Engineer: The target is dUTPase from Erysipelotrichales.

Target sequence: MNEINKIYQQHVTHELKLVSNPDHAILNKDKVEAKVLAFLCELGKFGEEAHIFSFWDNSSTNSKDLIDYYIDGLHMLMSIGFELHVDNLKNYQEINDQISIANQLIKVYQNALKINETYTFEAFQNCVDDYFTLGFKAGIDFDTILENYIKE

Starting binder: STEETAEELLEAYEEAQENPSSLEDFVDKLIEITQNGTSLERRFAFIARDYFVAGEPLDELKEAIEEAL

A model of the two together, with the target as the first chain:
């Protein structure tokens, strides 16, 4: 079952509807570079809330904020795919199976930068797969993603 | 056919540029193609959306679609 592609196709439909709403058409002018930078920003918010690198912060993770940052990042990632004219996503494949969540986050950063370097479907698909793997390692399952994606 | 889909897309594009009340019809056409079209037809829809937002004249879209064919 290709649930990731269903999320992407819903995003495509949403993006197309923004053409008919002039106030939202401004978002459709974003370049791949700007969207990659925005995605990197969301990755940082997610990593901080998940305490992946924020060892100086003793506060508890706020589950709602964690999910919100993850979903915001996912919206931005799907928007990058739209800008690249990606037709369909492949089924989810975990690219690396036994690394730490910190190394997984680093892989997502590396893949996101690779998208802006190469502008390829391969770099984009790898980033998507690693982003979902990151979410799973943080305890955000696929049902939670589906439930929260449409709210935005 | 793909050629027929391209012609319909170009007509919807031109009408939407000339008449703001036709914008919803153009958007509906884009959505129909992305949901029901072939991979090539979906590529046309992506190109048409990008060109429309950028304000490109119809002739530029025609050339882009012809090159993708």
């Amino acid at each position: 079952m290709n649930e990731i592609n269903k999320i992407y196709q819903q995003h495509v439909t949403h993006e197309l509807k923004l053409v008919s709403n002039p106030d939202h058409a401004i978002l459709n002018k974003d370049k791949v570079e700007a969207k990659v930078l925005a995605f990197l920003c969301e990755l940082g918010k997610f990593g901080e809330e998940a305490h992946i690198f924020s060892f100086w912060d003793n506060s508890s993770t706020n589950s709602k904020d964690l999910i919100d940052y993850y979903i915001d990042g996912l919206h931005m990632l799907m928007s990058i795919g739209f800008e690249l004219h990606v037709d369909n996503l492949k089924n989810y494949q975990e690219i690396n199976d036994q690394i730490s969540i910190a190394n997984q986050l680093i892989k997502v950063y590396q893949n996101a930068l690779k998208i802006n370097e190469t502008y390829t479907f391969e770099a984009f698909q790898n980033c998507v797969d690693d982003y979902f793997t990151l979410g799973f390692k943080a305890g955000i399952d696929f049902d939670t993603i589906l439930e929260n994606y449409i709210k935005e | 056919s793909t050629e027929e889909t391209a012609e319909e897309l170009l007509e919807a594009y031109e009408e939407a540029q000339e008449n703001p009340s036709s914008l919803e019809d153009f958007v509906d056409k884009l959505i129909e193609i992305t949901q029901n079209g072939t991979s090539l037809e979906r590529r046309f829809a992506f190109i048409a959306r990008d060109y429309f937002v950028a304000g490109e004249p119809l002739d530029e879209l025609k050339e882009a679609i012809e090159e993708a064919l």

Analyst: All the structures and outcomes here are computed predictions, not experimental measurements.

Engineer: Is Asp50→Thr predicted to give the target a stronger partner than the starting binder?

Analyst: No, a far weaker one. Asp50, on the binder's third helix, hydrogen-bonds to the target's His85, although it also lies near the like-charged Glu83. With threonine, no reliable bound arrangement emerges. Its hydroxyl may be a poor substitute for the carboxylate beside the histidine.

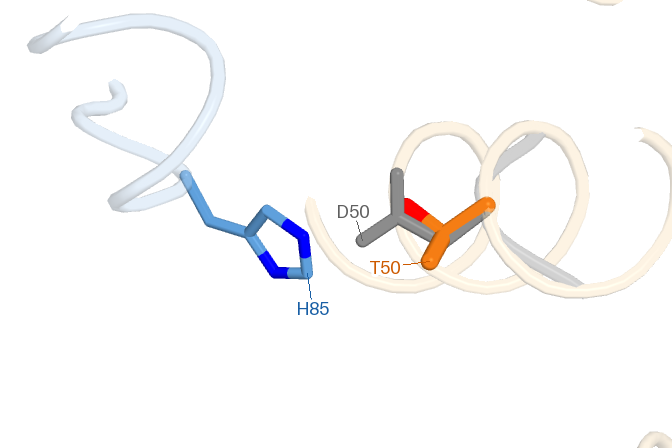
Asp50→Thr overlaid on the earlier pose near the target's His85, with the old side chain gray, the new one orange and target residues blue. These views use one predicted model apiece and draw its polar contacts as dashes; the text goes by what most predictions agree on, which may be fewer bonds.

Engineer: Does Arg49→Leu hurt predicted binding?

Analyst: Yes, badly. The binder's neighbouring Arg49 lies against the target's Leu16, Val19 and Phe82 and hydrogen-bonds to both the side chain and backbone of Asn28. The leucine mutant has no dependable placement. Leucine is hydrophobic like arginine's stem, but probably lacks the reach and polar tip this site needs.

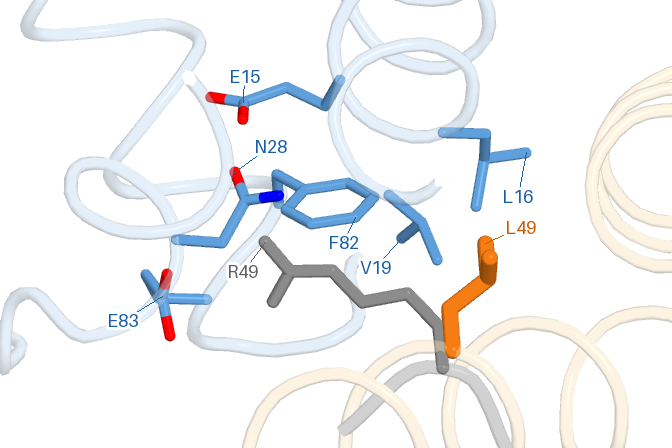
Arg49→Leu overlaid on the earlier pose, with the target's Leu16, Val19, Asn28 and Phe82.

Engineer: Is the Leu23→Ile mutant expected to bind worse than the starting design?

Analyst: No, better, and it becomes the running best. Position 23, on the binder's second helix, rests against the target's Ser20 with either side chain. Isoleucine branches closer to the backbone and may fit more snugly, but the contacts don't explain the gain.

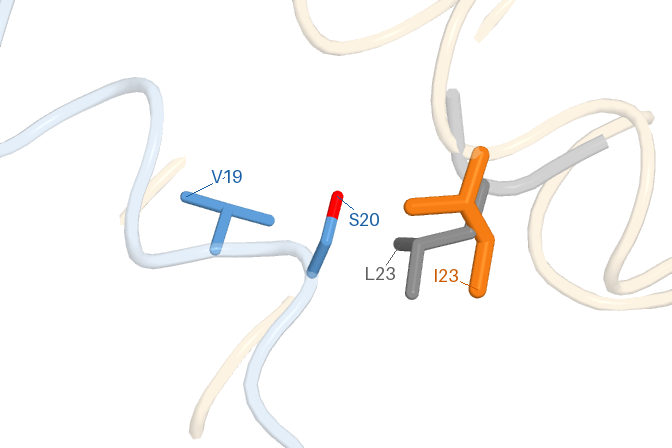
Leu23→Ile beside the target's Val19 and Ser20.

Engineer: Should I expect Val53→Lys to leave binding intact, or change it?

Analyst: The prediction is a change, much for the worse. Val53, on the binder's third helix, only grazes the target's Val19 and Ala25, yet with lysine the complex is no longer modelled with confidence. A long, charged side chain may suit this nonpolar edge poorly.

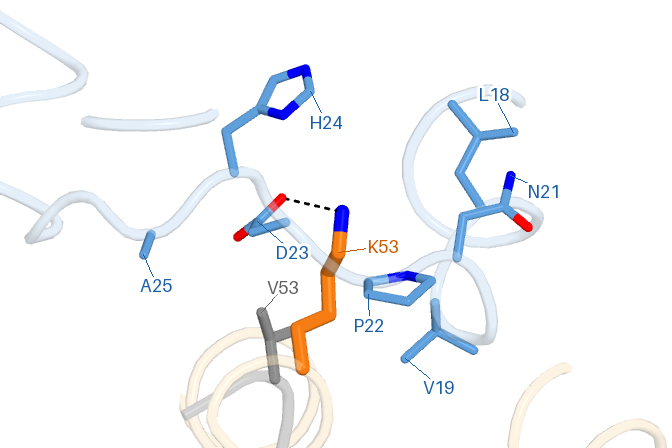
Val53→Lys with the target's Val19, Asp23, Ala25 and their neighbours.

Engineer: Would Val53→Ala make a stronger predicted partner than the running best?

Analyst: No, a much weaker one. Valine's light touch on the target's Val19 and Ala25 gives way to an uncertain pose. Alanine is small and uncharged, so excess length or charge can't account for both results here. Valine's own shape may matter.

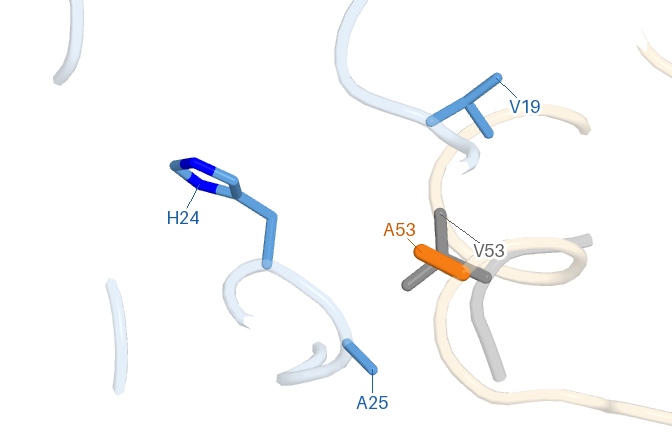
Val53→Ala near the target's Val19, His24 and Ala25.

Engineer: Does Asp50→Ser hurt the modelled binding?

Analyst: Yes, severely. The aspartate hydrogen-bonds to the target's His85, whereas the serine mutant finds no convincing pose. Serine lacks threonine's methyl group and fails too, which points toward the missing carboxylate as the problem.

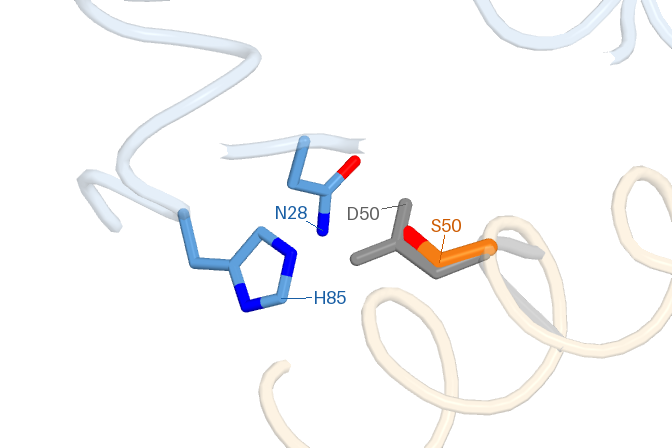
Asp50→Ser overlaid on the earlier pose, with the target's Asn28 and His85.

Engineer: Is Ser39→Leu predicted to be worse at binding than the running best?

Analyst: Yes, far worse. Ser39, on the binder's third helix, hydrogen-bonds to Asp87 in a target loop, and leucine leaves the docking uncertain. Its side chain can't make that bond and would put hydrophobic bulk beside a charge, either of which could be responsible.

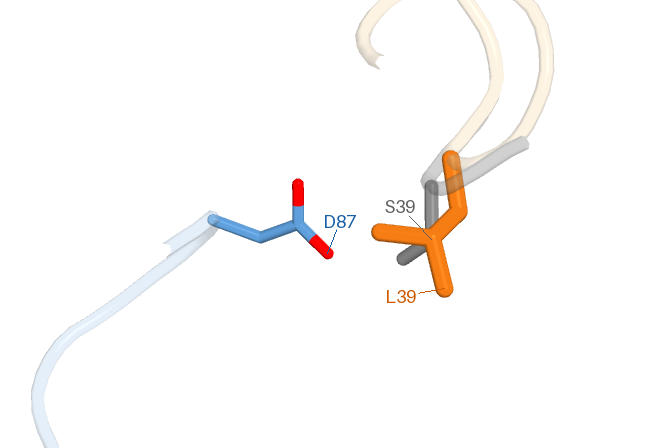
Ser39→Leu beside the target's Asp87.

Engineer: Should I expect Arg42→Ser to preserve binding, or alter it?

Analyst: Predicted binding stays about the same, so the running best keeps its arginine. The binder's Arg42 hydrogen-bonds to the target's Gln9 and engages Asp87 through packing, a backbone hydrogen bond and a salt bridge. Serine merely brushes Asp87, but the binder's Phe46 gains contact with the target's Val86 and Asp87, which may compensate. A residue with many contacts can still be replaceable.

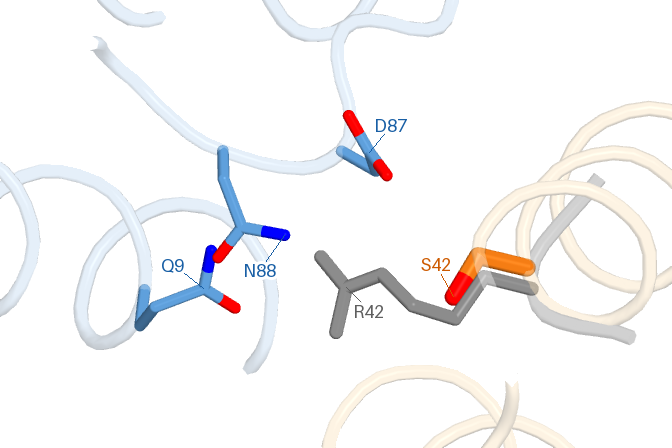
Arg42→Ser with the target's Gln9, Asp87 and Asn88.

Engineer: Does Phe46→Met give the target a stronger partner in the predictions?

Analyst: No, a far weaker one. Phe46, in the middle of the binder's third helix, nestles against the target's Val12, Phe82 and His85. With methionine there is no trustworthy pose. The site likely favors a broad, rigid ring over a flexible chain, even a hydrophobic one.

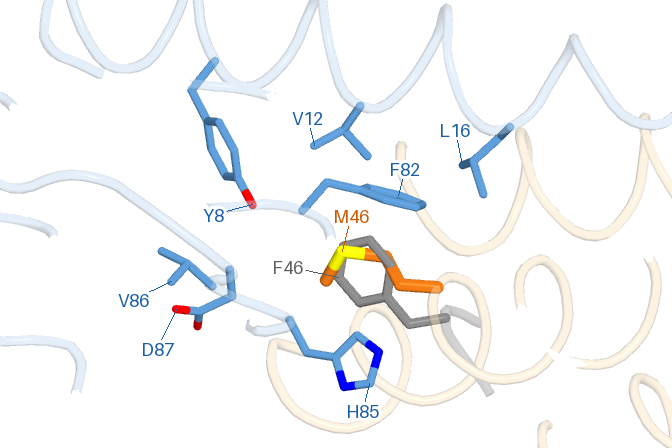
Phe46→Met among target residues including Val12, Phe82 and His85.

Engineer: Is Leu30→Met expected to hurt binding?

Analyst: No, it helps, and it joins Ile23 in the running best. Leu30, on the binder's second helix, contacts the target's Leu16. Methionine keeps that contact and also reaches Val19, so its longer, more pliable chain may cover this hydrophobic stretch better.

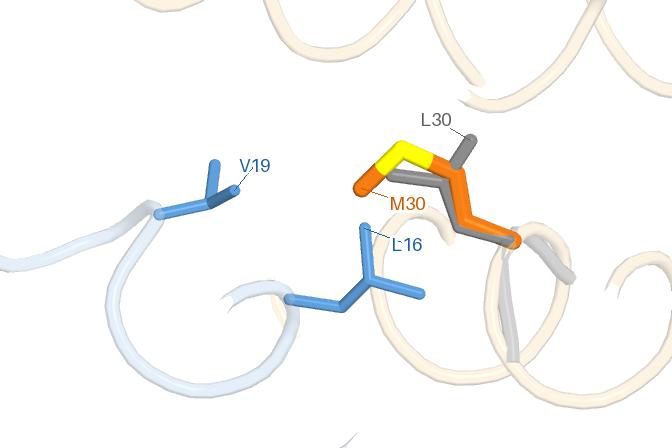
Leu30→Met against the target's Leu16 and Val19.

Engineer: With Met30 in place, is the Val53→Lys mutant a worse predicted binder than the running best?

Analyst: Yes, much worse. Valine has no consistent target contact here, while lysine touches the target's Val19, hydrogen-bonds to the backbone of Asn21 and forms a salt bridge with Asp23. The binder's Arg49 also pairs with the target's Glu15. These additions look attractive, and they don't explain the loss.

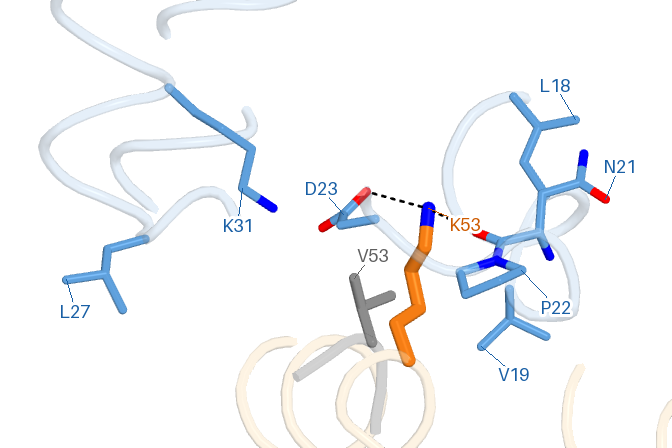
Val53→Lys in the Met30 binder, near the target's Val19, Asn21 and Asp23.

Engineer: Should I expect Asp50→Leu to leave binding as it is, or change it?

Analyst: Expect a large change for the worse. Leucine would remove the like-charge clash with the target's Glu83, but also the hydrogen bond to His85, and the mutant has no well-defined pose. As with threonine and serine, aspartate's contribution seems to outweigh any repulsion.

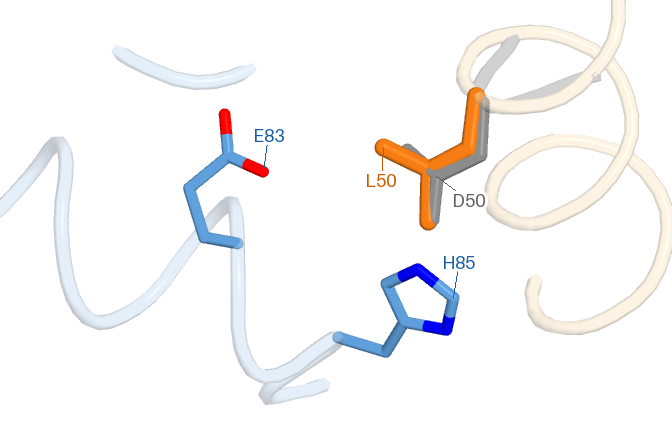
Asp50→Leu overlaid on the earlier pose, with the target's Glu83 and His85.

Engineer: Is Val53→Asn predicted to make a stronger partner than the running best?

Analyst: No, a far weaker one. Valine makes no lasting target contact in this design, yet asparagine, close in size but polar, leaves the binder's placement in doubt. Together with lysine and alanine, that suggests a need for compact hydrophobic bulk, though the contacts don't show why.

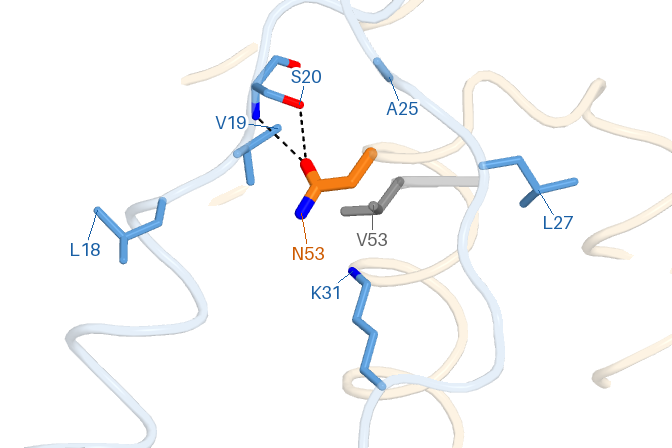
Val53→Asn near target residues including Val19, Ala25 and Leu27.

Engineer: Does Ile23→Val hurt predicted binding?

Analyst: No, it is essentially unchanged, and Ile23 stays. Both side chains sit against the target's Ser20. Both also branch at the first side-chain carbon, unlike the original leucine, so that shape may count for more than length.

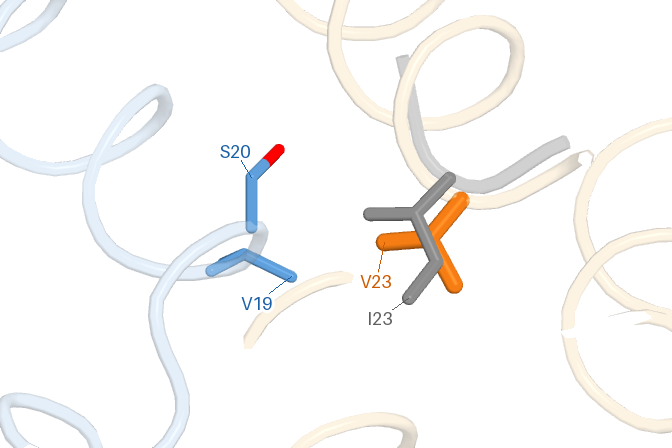
Ile23→Val beside the target's Val19 and Ser20.

Engineer: Is the Arg43→Glu mutant modelled as a worse binder than the running best?

Analyst: No, a better one, and it becomes the running best, with Ile23 and Met30 retained. Arg43, on the binder's third helix, has no persistent target contact. Glutamate lies against the target's His85 and hydrogen-bonds to it, while the binder's Ile23 gains contact with the target's Val19. Giving the histidine a second carboxylate partner alongside the binder's Asp50 plausibly explains the improvement.

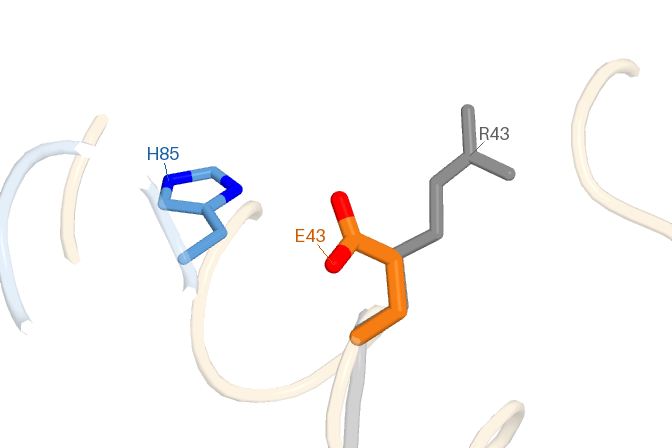
Arg43→Glu beside the target's His85.

Engineer: Now that Glu43 is present, should I expect Val53→Lys to leave binding intact, or change it?

Analyst: It changes predicted binding greatly for the worse. Valine here rests on the target's Leu27, whereas lysine touches Val19 and pairs with Asp23. The binder's Met30 gains contact with the target's Val19, and its Arg49 with Glu15. However, the binder's Ile23 and Val27 lose the target's Val19, and its Thr34 loses Val12. The new salt bridges may come at the expense of hydrophobic packing.

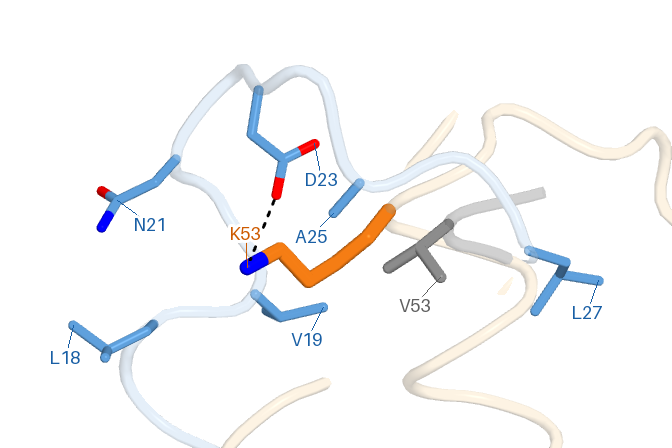
Val53→Lys in the Glu43 binder, with the target's Val19, Asp23 and Leu27.

Engineer: Would Glu56→Met give the target a stronger predicted partner?

Analyst: No, a much weaker one. Glu56, in a binder loop, forms a salt bridge with the target's Lys29, while methionine holds no regular contact. The binder's Arg49 switches from the target's Glu83 to Glu15, and its Asp50 gains a hydrogen bond to Asn28. The target's Val19 gains the binder's Val53 but loses its Ile23 and Val27. This reshuffling suggests that the charge pair helps hold the binder in position.

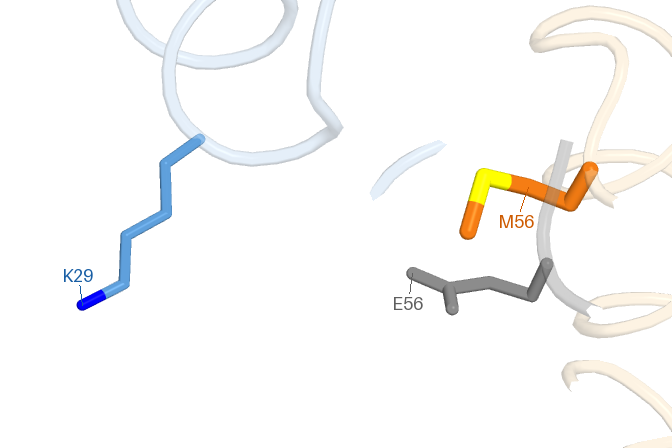
Glu56→Met near the target's Lys29.

Engineer: Does Met30→Arg hurt binding in the predictions?

Analyst: Yes, heavily. The binder's Met30 leans on the target's Leu16, and with arginine no credible pose remains. Leucine and methionine both work here, so placing a charge against this hydrophobic surface is the likely problem.

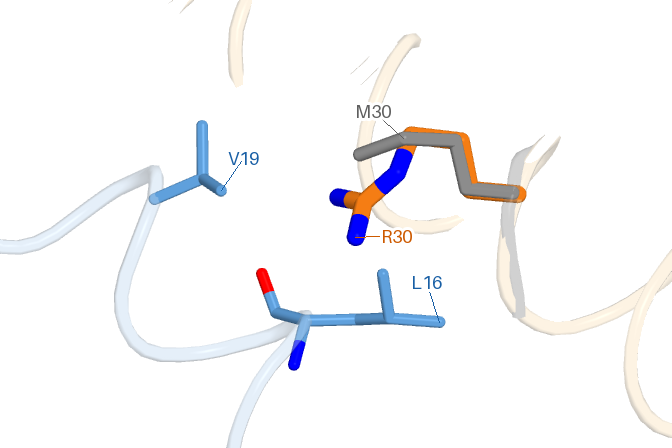
Met30→Arg overlaid on the earlier pose, with the target's Leu16 and Val19.

Engineer: Which design is best overall?

Analyst: The one carrying Leu23→Ile + Leu30→Met + Arg43→Glu. It is predicted to bind far better than the start, with a confidently modelled interface.

Final binder: STEETAEELLEAYEEAQENPSSIEDFVDKMIEITQNGTSLEREFAFIARDYFVAGEPLDELKEAIEEAL

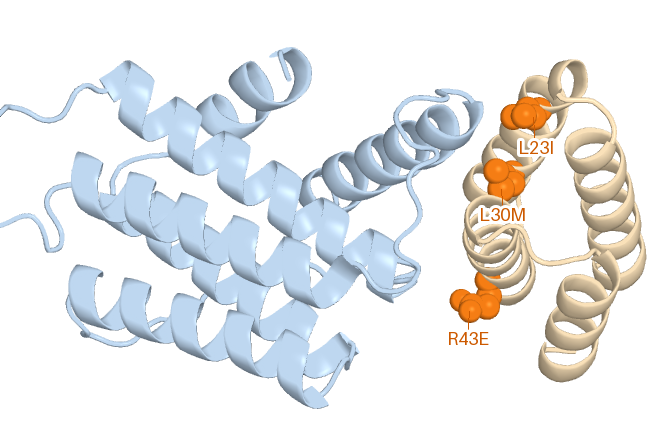
The whole final complex, with the target pale blue, the binder pale orange and the side chains that differ from the start as orange spheres.

Engineer: What does this target want from a binder?

Analyst: The predictions favor hydrophobic coverage of the target helix bearing Val12, Leu16 and Val19. On the binder's second helix, that means isoleucine or valine at 23 and methionine at 30, supported by Val27, Ile31 and Thr34, which were never varied. On its third helix, they favor the ring of Phe46, the long Arg49 reaching the target's Phe82 and Glu83, and the compact Val53.

Around that core, they favor polar partners for the target's loops: the binder's Glu43 and Asp50 for His85, its Ser39 for Asp87 and its Glu56 for Lys29. The binder's Arg42 can give way to serine despite its many contacts.

They argue against arginine at binder position 30, methionine at 46, leucine at 39 or 49, and removing the carboxylate at 50 or 56. Lysine, alanine and asparagine all fare poorly at 53, even where lysine adds a salt bridge.